# A nanobody against a DUF2288 protein, round by round

The surface this nanobody covered on its target, a DUF2288 domain-containing protein from Pseudomonadota, brought together helices, strands and short loops, with a mix of charged and hydrophobic side chains. Every structure and outcome here came from computer prediction, and none was tested in the lab.

The target sequence: MTDTSPLSSADQQLLRAKLNTETARIHWQELQRYFAAGKLISVAAELDLIEVAYQLASDNAAQLQQWLAAGLVQRVQDDQASQWQADEQEFWAVVVRPWVVIQPMKKEAH

The starting nanobody: QVKLEESGGGSVQTGGSLRLTCAASGRAFSRAVVGWFRQAPGKEREFVSGISSGGSSTGYADSVKGRFTISRDNAKNTVDLQMNSLKPEDTAIYYCAAGYLTTDYSAEDWYDYWGQGTQVTVSS

Structure prediction before any mutation:
Amino acid sequence: MTDTSPLSSADQQLLRAKLNTETARIHWQELQRYFAAGKLISVAAELDLIEVAYQLASDNAAQLQQWLAAGLVQRVQDDQASQWQADEQEFWAVVVRPWVVIQPMKKEAH
Amino acid sequence: QVKLEESGGGSVQTGGSLRLTCAASGRAFSRAVVGWFRQAPGKEREFVSGISSGGSSTGYADSVKGRFTISRDNAKNTVDLQMNSLKPEDTAIYYCAAGYLTTDYSAEDWYDYWGQGTQVTVSS
């Protein structure tokens, strides 16, 4: 019998808190080598970075497939990388091995 | 671009002390995790000590616990490694490294920037 029971509510909260604590503010310059290694996964502005990281860490393939199909989560592409380099873009980032999950910080003024 | 420079290396006798300093220039060193690593001739580079960006968490290799103390001064953009009770097996080139994403101080792959190293020699 395979036990696939989900984490308890308390354990889920602990994992989300851990991911939140491990989330860093980072410049594109510090992400370039992870992009070159194919390790960057971007998260669209309308999603919650911590929730995406949580589902990735929890191996929730169904939810991840929905986000991938909708283009809300994706491996970072060459044209994105070029634009972010030019913009000197900053990100929220969290490690979910082997990936680095990133979300662009808004530069909106108003 | 972060640039790291180690200083404070040199030669001491067994039982002596040295203080290494890792000085940084560039972006937001205060947000970086910093690690010290060392490499003796013919050996693989090994973890020595690490410190969180705020300084509230530290880690040490078992071989240096109780003898080495890591600290940081974010206003000066420095991280220091105080090395007491030095032994000949502490002889190595010591490197500081900085990473913005690492949560495992010993995991070299996640450090983004590395210094050139400073030699520490402990004679009997």

Residues were numbered sequentially along each chain, without an antibody numbering scheme. Each round changed the reference, meaning the best design so far, and was compared with it. The starting nanobody, the first reference, could not be placed reliably on the target.

## CDR3 and the surface beneath it

Round 1 put tryptophan in place of Thr102, in the binder's CDR3 loop, and predicted binding was stronger. The complex now had a defined arrangement, with Trp102 lying against the target's Glu22. The broad ring probably found useful surface along the glutamate's carbon chain. This design became the reference.

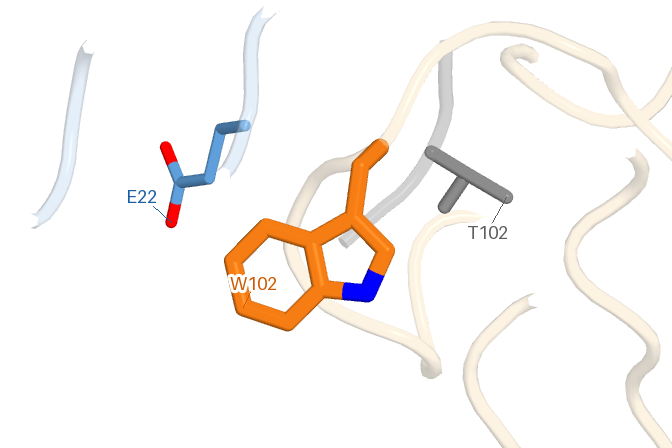
Tryptophan (orange) in place of Thr102 (gray), beside the target's Glu22 (blue). The close-ups each come from a single predicted structure, whose polar contacts are dashed; a bond that most other predictions lack is treated as absent in the text.

With phenylalanine in place of Leu101, round 2 gave weaker predicted binding. The leucine had nestled among the target's Ile26, Tyr34, Val95 and Val100, whereas the variant had no reliable placement. That hydrophobic patch may have suited a branched side chain better than a rigid ring.

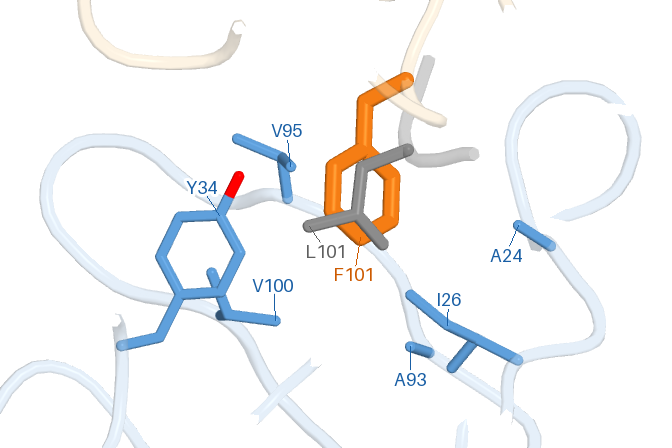
Phenylalanine in place of Leu101, with the target's Ile26, Tyr34, Val95 and Val100.

Round 3 combined phenylalanine in place of Leu101 with lysine in place of Trp110. Predicted binding was much weaker, and no dependable complex emerged. Trp110 had covered the target's Tyr34, Val95 and Val100, sharing Leu101's patch. Since the phenylalanine alone had cost less, trading this ring for a charge probably added to the damage.

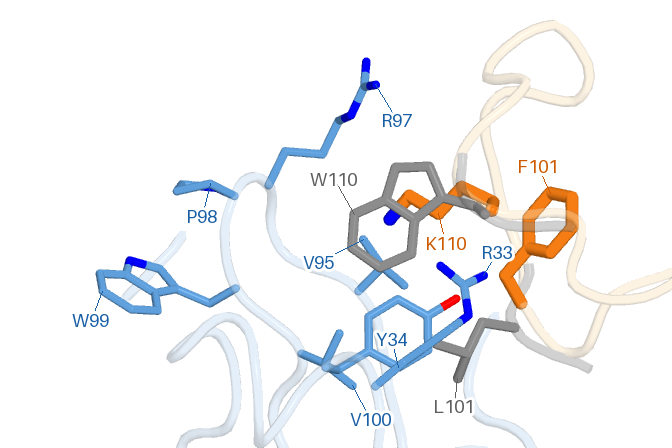
Lysine in place of Trp110 and phenylalanine in place of Leu101, laid onto the earlier design's pose near the target's Tyr34, Val95 and Val100.

Histidine in place of Ala107 and serine in place of Tyr113 made predicted binding far weaker in round 4. Ala107 had only grazed the target's Arg97, while Tyr113 had hydrogen-bonded to its Glu30. The variant's position was uncertain. Serine may have been too short to reach the glutamate, but the two changes could not be judged separately.

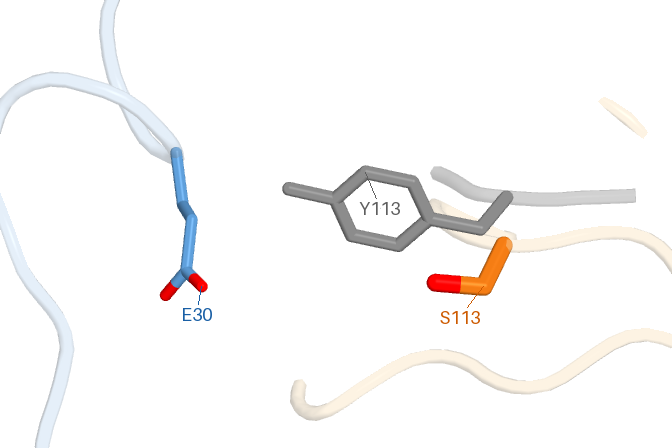
Serine in place of Tyr113, beside the target's Glu30.

Round 5 tried tryptophan in place of Asp104, and predicted binding weakened sharply. The aspartate had held no consistent contact with the target, yet the variant lost its defined placement. The contacts did not explain this, though a bulky ring might have disturbed the loop.

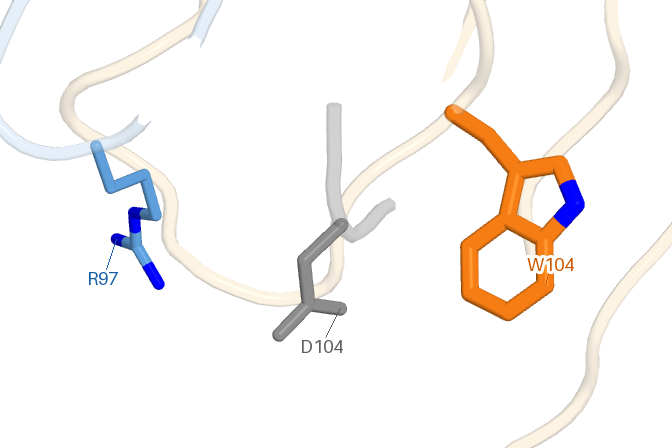
Tryptophan in place of Asp104, laid onto the earlier design's pose near the target's Arg97.

In round 6, leucine in place of Asp112 led to weaker predicted binding. The aspartate had formed a salt bridge with the target's Arg33, and the variant could not be positioned with confidence. Leucine apparently offered nothing to make up for the lost charge pairing.

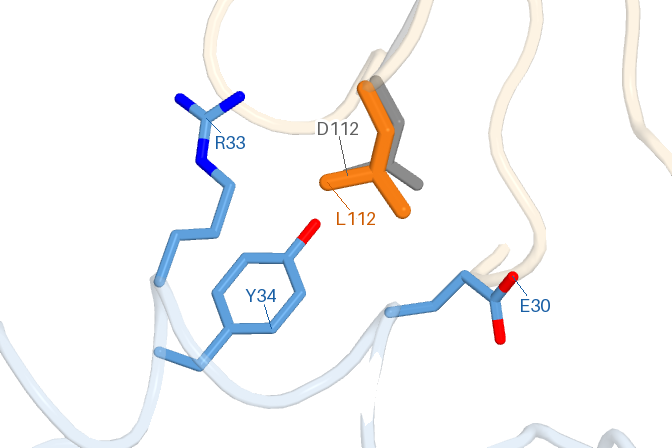
Leucine in place of Asp112, with the target's Glu30, Arg33 and Tyr34.

Round 7 brought tryptophan in place of Leu101 and isoleucine in place of Thr103, with much weaker predicted binding. Leu101 had occupied the hydrophobic patch and Thr103 had brushed the target's Val95 and Arg97; afterward, the arrangement was unresolved. Crowding by a ring at 101 would fit the phenylalanine result, although the isoleucine may also have contributed.

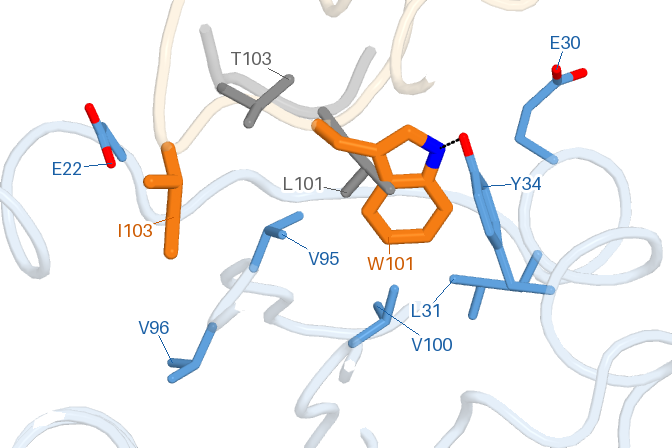
Tryptophan in place of Leu101 and isoleucine in place of Thr103, near the target's Tyr34, Val95 and Val100.

## CDR2 and the target's Glu22 to Ala24

Round 8, still building on the round 1 design, put tryptophan in place of Ser53 in CDR2. Predicted binding was stronger. The serine had made no lasting contact, but the tryptophan spread across the target's Glu22, Thr23 and Ala24. It likely extended the interface onto surface that a small side chain could not reach. The new reference carried both Trp53 and Trp102.

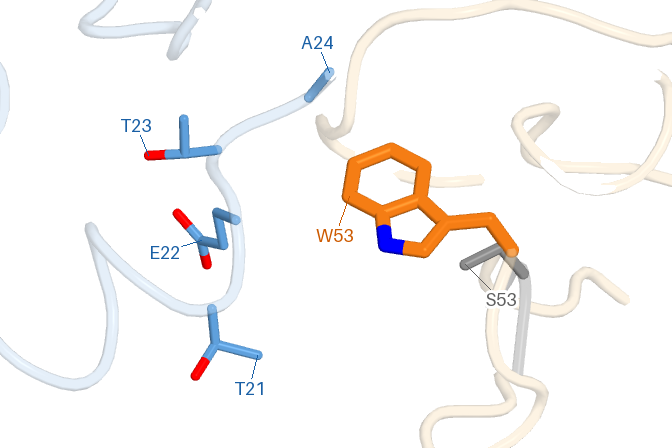
Tryptophan in place of Ser53, with the target's Thr21, Glu22, Thr23 and Ala24.

## Around the target's Arg33 and the length of CDR3

Round 9 paired glycine in place of Ser56, in CDR2, with proline in place of Asp112, and predicted binding was much stronger. Neither residue at 56 touched the target consistently. At 112, the salt bridge gave way to proline resting against the target's Arg33. That arginine also lost a backbone hydrogen bond with the binder's Asp109 and gained a hydrogen bond with its Tyr113.

Proline restricts the backbone and may have steadied CDR3, but glycine's added freedom could have helped CDR2, so the credit stayed shared. Both changes entered the reference.

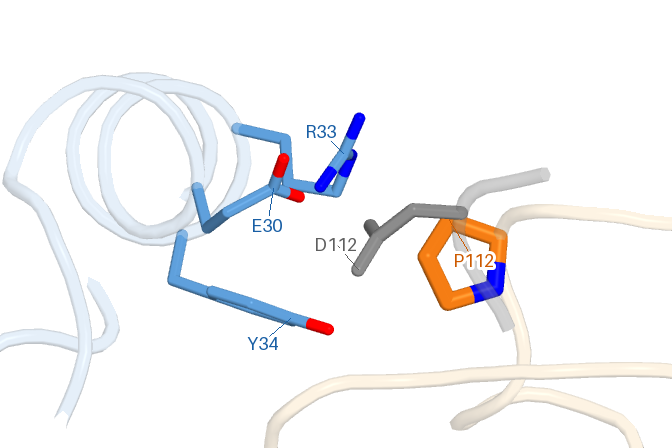
Proline in place of Asp112, with the target's Glu30, Arg33 and Tyr34.

Leucine in place of Pro112, in round 10, left predicted binding far weaker. Leucine touched the target's Glu30 as well as Arg33, but Tyr113 lost its hydrogen bond to Arg33, and the binder's Arg31 lost a salt bridge with the target's Glu90. This suggested that proline's shape mattered more than hydrophobic contact alone.

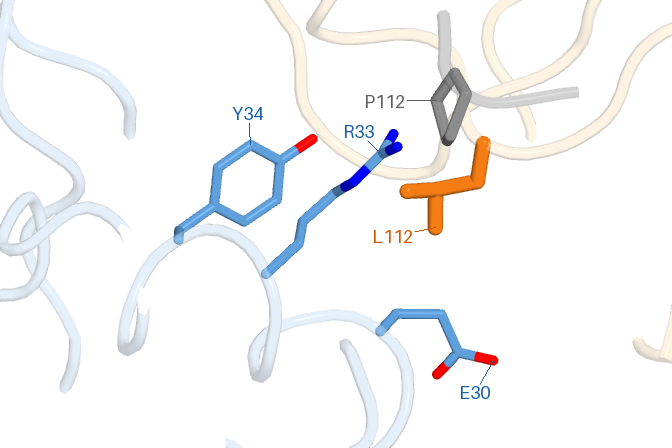
Leucine in place of Pro112, with the target's Glu30, Arg33 and Tyr34.

Round 11 introduced serine in place of Gly99 in CDR3, and predicted binding came out weaker. Neither residue held a steady contact. Elsewhere, the binder's Gln1 met the target's Gln29, while the bridge from Arg31 to Glu90 disappeared. The effect was probably indirect, perhaps through a small shift in the loop.

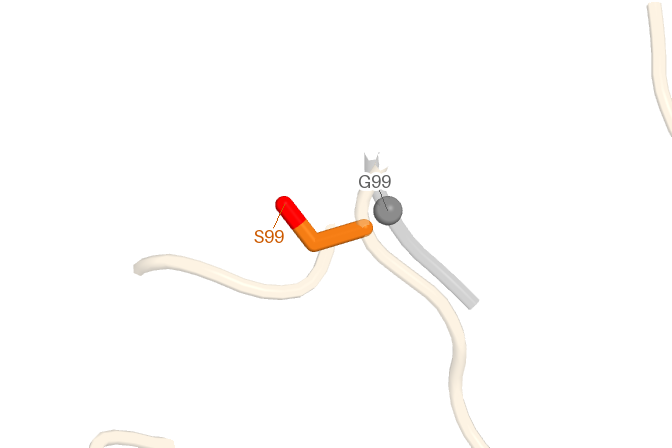
Serine in place of Gly99, with no target residue close enough to be drawn.

Predicted binding was much weaker in round 12, with tryptophan-sparing chemistry unchanged elsewhere and tyrosine in place of Pro112. Proline had sat against the target's Arg33; with tyrosine, the model found no trustworthy arrangement. As with leucine, a larger side chain seemed unable to stand in for proline's compact, constrained ring.

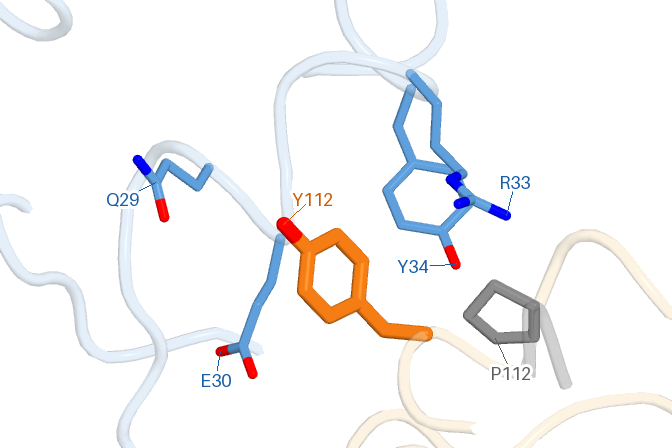
Tyrosine in place of Pro112, with the target's Gln29, Glu30, Arg33 and Tyr34.

Round 13 used serine in place of both Gly99 and Thr103, and predicted binding became far weaker. In the reference, Thr103 lay against the target's Val95 and hydrogen-bonded to its Arg97. Ser103 only skimmed them, and Ser99 made a faint new contact with Tyr34. The binder's Trp110 reached the target's Lys39, but its Arg31 left Arg25 and Glu90. The loss exceeded that from Ser99 alone, suggesting that threonine's methyl group helped seat its hydroxyl.

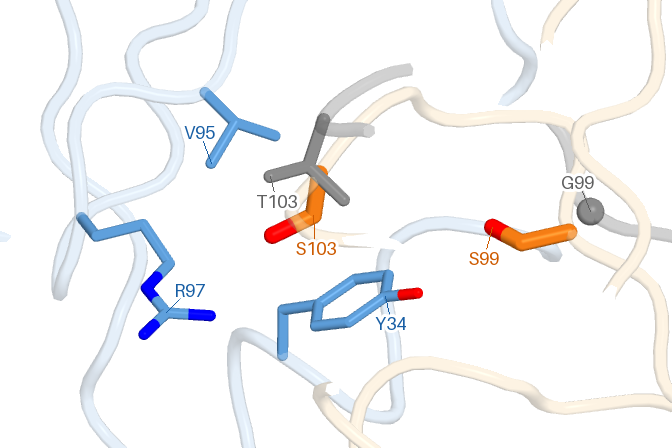
Serine in place of both Thr103 and Gly99, near the target's Tyr34, Val95 and Arg97.

## The target's Glu30 and the neighboring hydrophobic patch

Round 14 moved to CDR1, where tyrosine in place of Arg27 made predicted binding weaker. The arginine had leaned on the target's Gln29 and Glu30, with a hydrogen bond to the former and a salt bridge to the latter. Tyrosine kept no stable contact, plausibly because it lacked arginine's charged, hydrogen-bonding tip. The binder's Arg31 also lost its packing on Arg25 and its bridge to Glu90, and Trp53 slipped off Thr23.

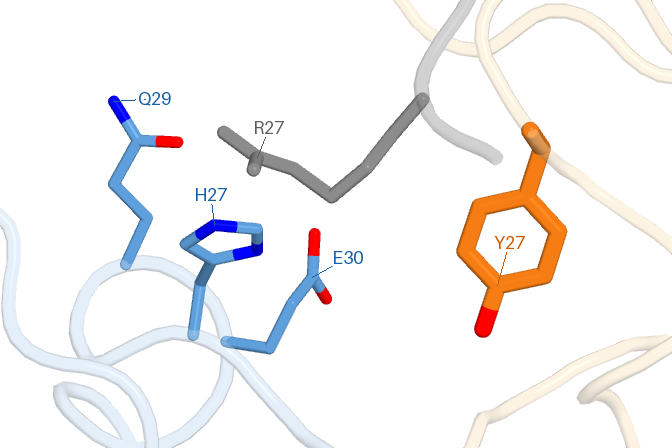
Tyrosine in place of Arg27, with the target's His27, Gln29 and Glu30.

Valine in place of Trp110 gave weaker predicted binding in round 15. Where tryptophan had covered the target's Tyr34, Val95 and Val100, valine just grazed Tyr34 and Arg97. Being hydrophobic was apparently not enough without the size to span the patch.

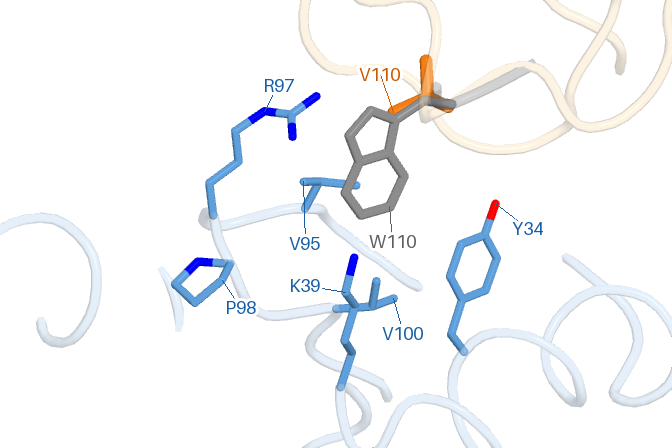
Valine in place of Trp110, with the target's Tyr34, Val95, Arg97 and Val100.

Round 16 joined lysine in place of Arg27 with glutamine in place of Tyr100, in CDR3, and predicted binding was much weaker. Lysine preserved the charge but none of arginine's contacts. Tyr100 had rested on the target's Ile26 and Glu30, and glutamine kept only Glu30. The binder's Trp110 picked up Lys39 and Pro98, but Arg31 lost Glu90, Trp53 lost Glu22, and Tyr113 no longer lay against Glu30. Either change could have driven the decline.

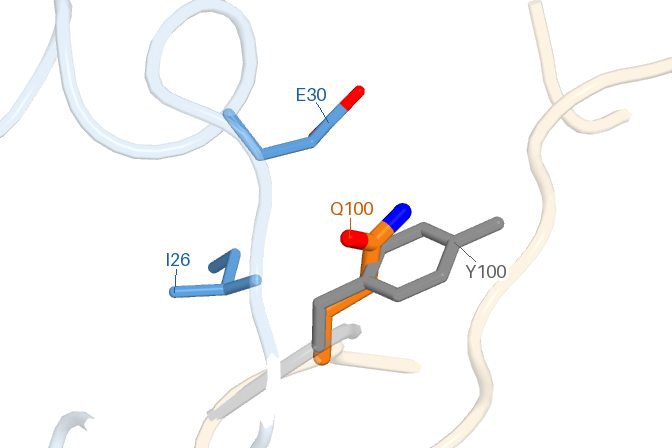
Glutamine in place of Tyr100, with the target's Ile26 and Glu30.

## The interface as a whole

The best design was the one from round 9, carrying Trp53, Gly56, Trp102 and Pro112. Its interface was modelled with confidence, and its predicted binding was much stronger than the starting nanobody's.

Its sequence: QVKLEESGGGSVQTGGSLRLTCAASGRAFSRAVVGWFRQAPGKEREFVSGISWGGGSTGYADSVKGRFTISRDNAKNTVDLQMNSLKPEDTAIYYCAAGYLWTDYSAEDWYPYWGQGTQVTVSS

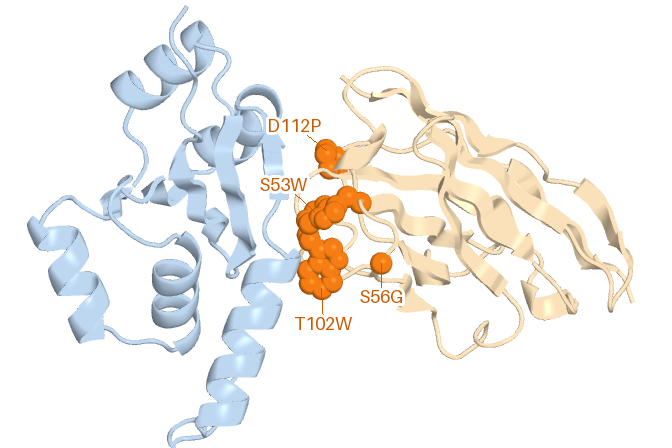
The final complex, with the target in pale blue, the binder in pale orange and the side chains that differ from the start as orange spheres.

On the target's hydrophobic patch of Ile26, Tyr34, Val95 and Val100, the predictions favored a branched leucine at binder position 101 and a broad tryptophan at 110, with Tyr100 alongside. They also favored tryptophans at 53 and 102 to cover the stretch from Glu22 to Ala24.

Around that core, the preferred design gave the target's charges specific partners. The binder's Arg27 met Gln29 and Glu30, and Tyr113 hydrogen-bonded to Glu30 and Arg33. Arg31 paired with Glu90 despite the like charge of nearby Arg25, while Thr103 and Asp104 held Arg97, the aspartate by a salt bridge in this design. Proline at 112 and glycine at 99 probably supported the loop's shape.

The predictions argued against aromatic rings at 27, 101 and 104, a small or positively charged residue at 110, leucine or tyrosine at 112, and serine at 99. Above all, they favored keeping the polar contacts around the core intact, since contacts gained elsewhere did not make up for disrupting the network that included Arg31 and the target's Glu90.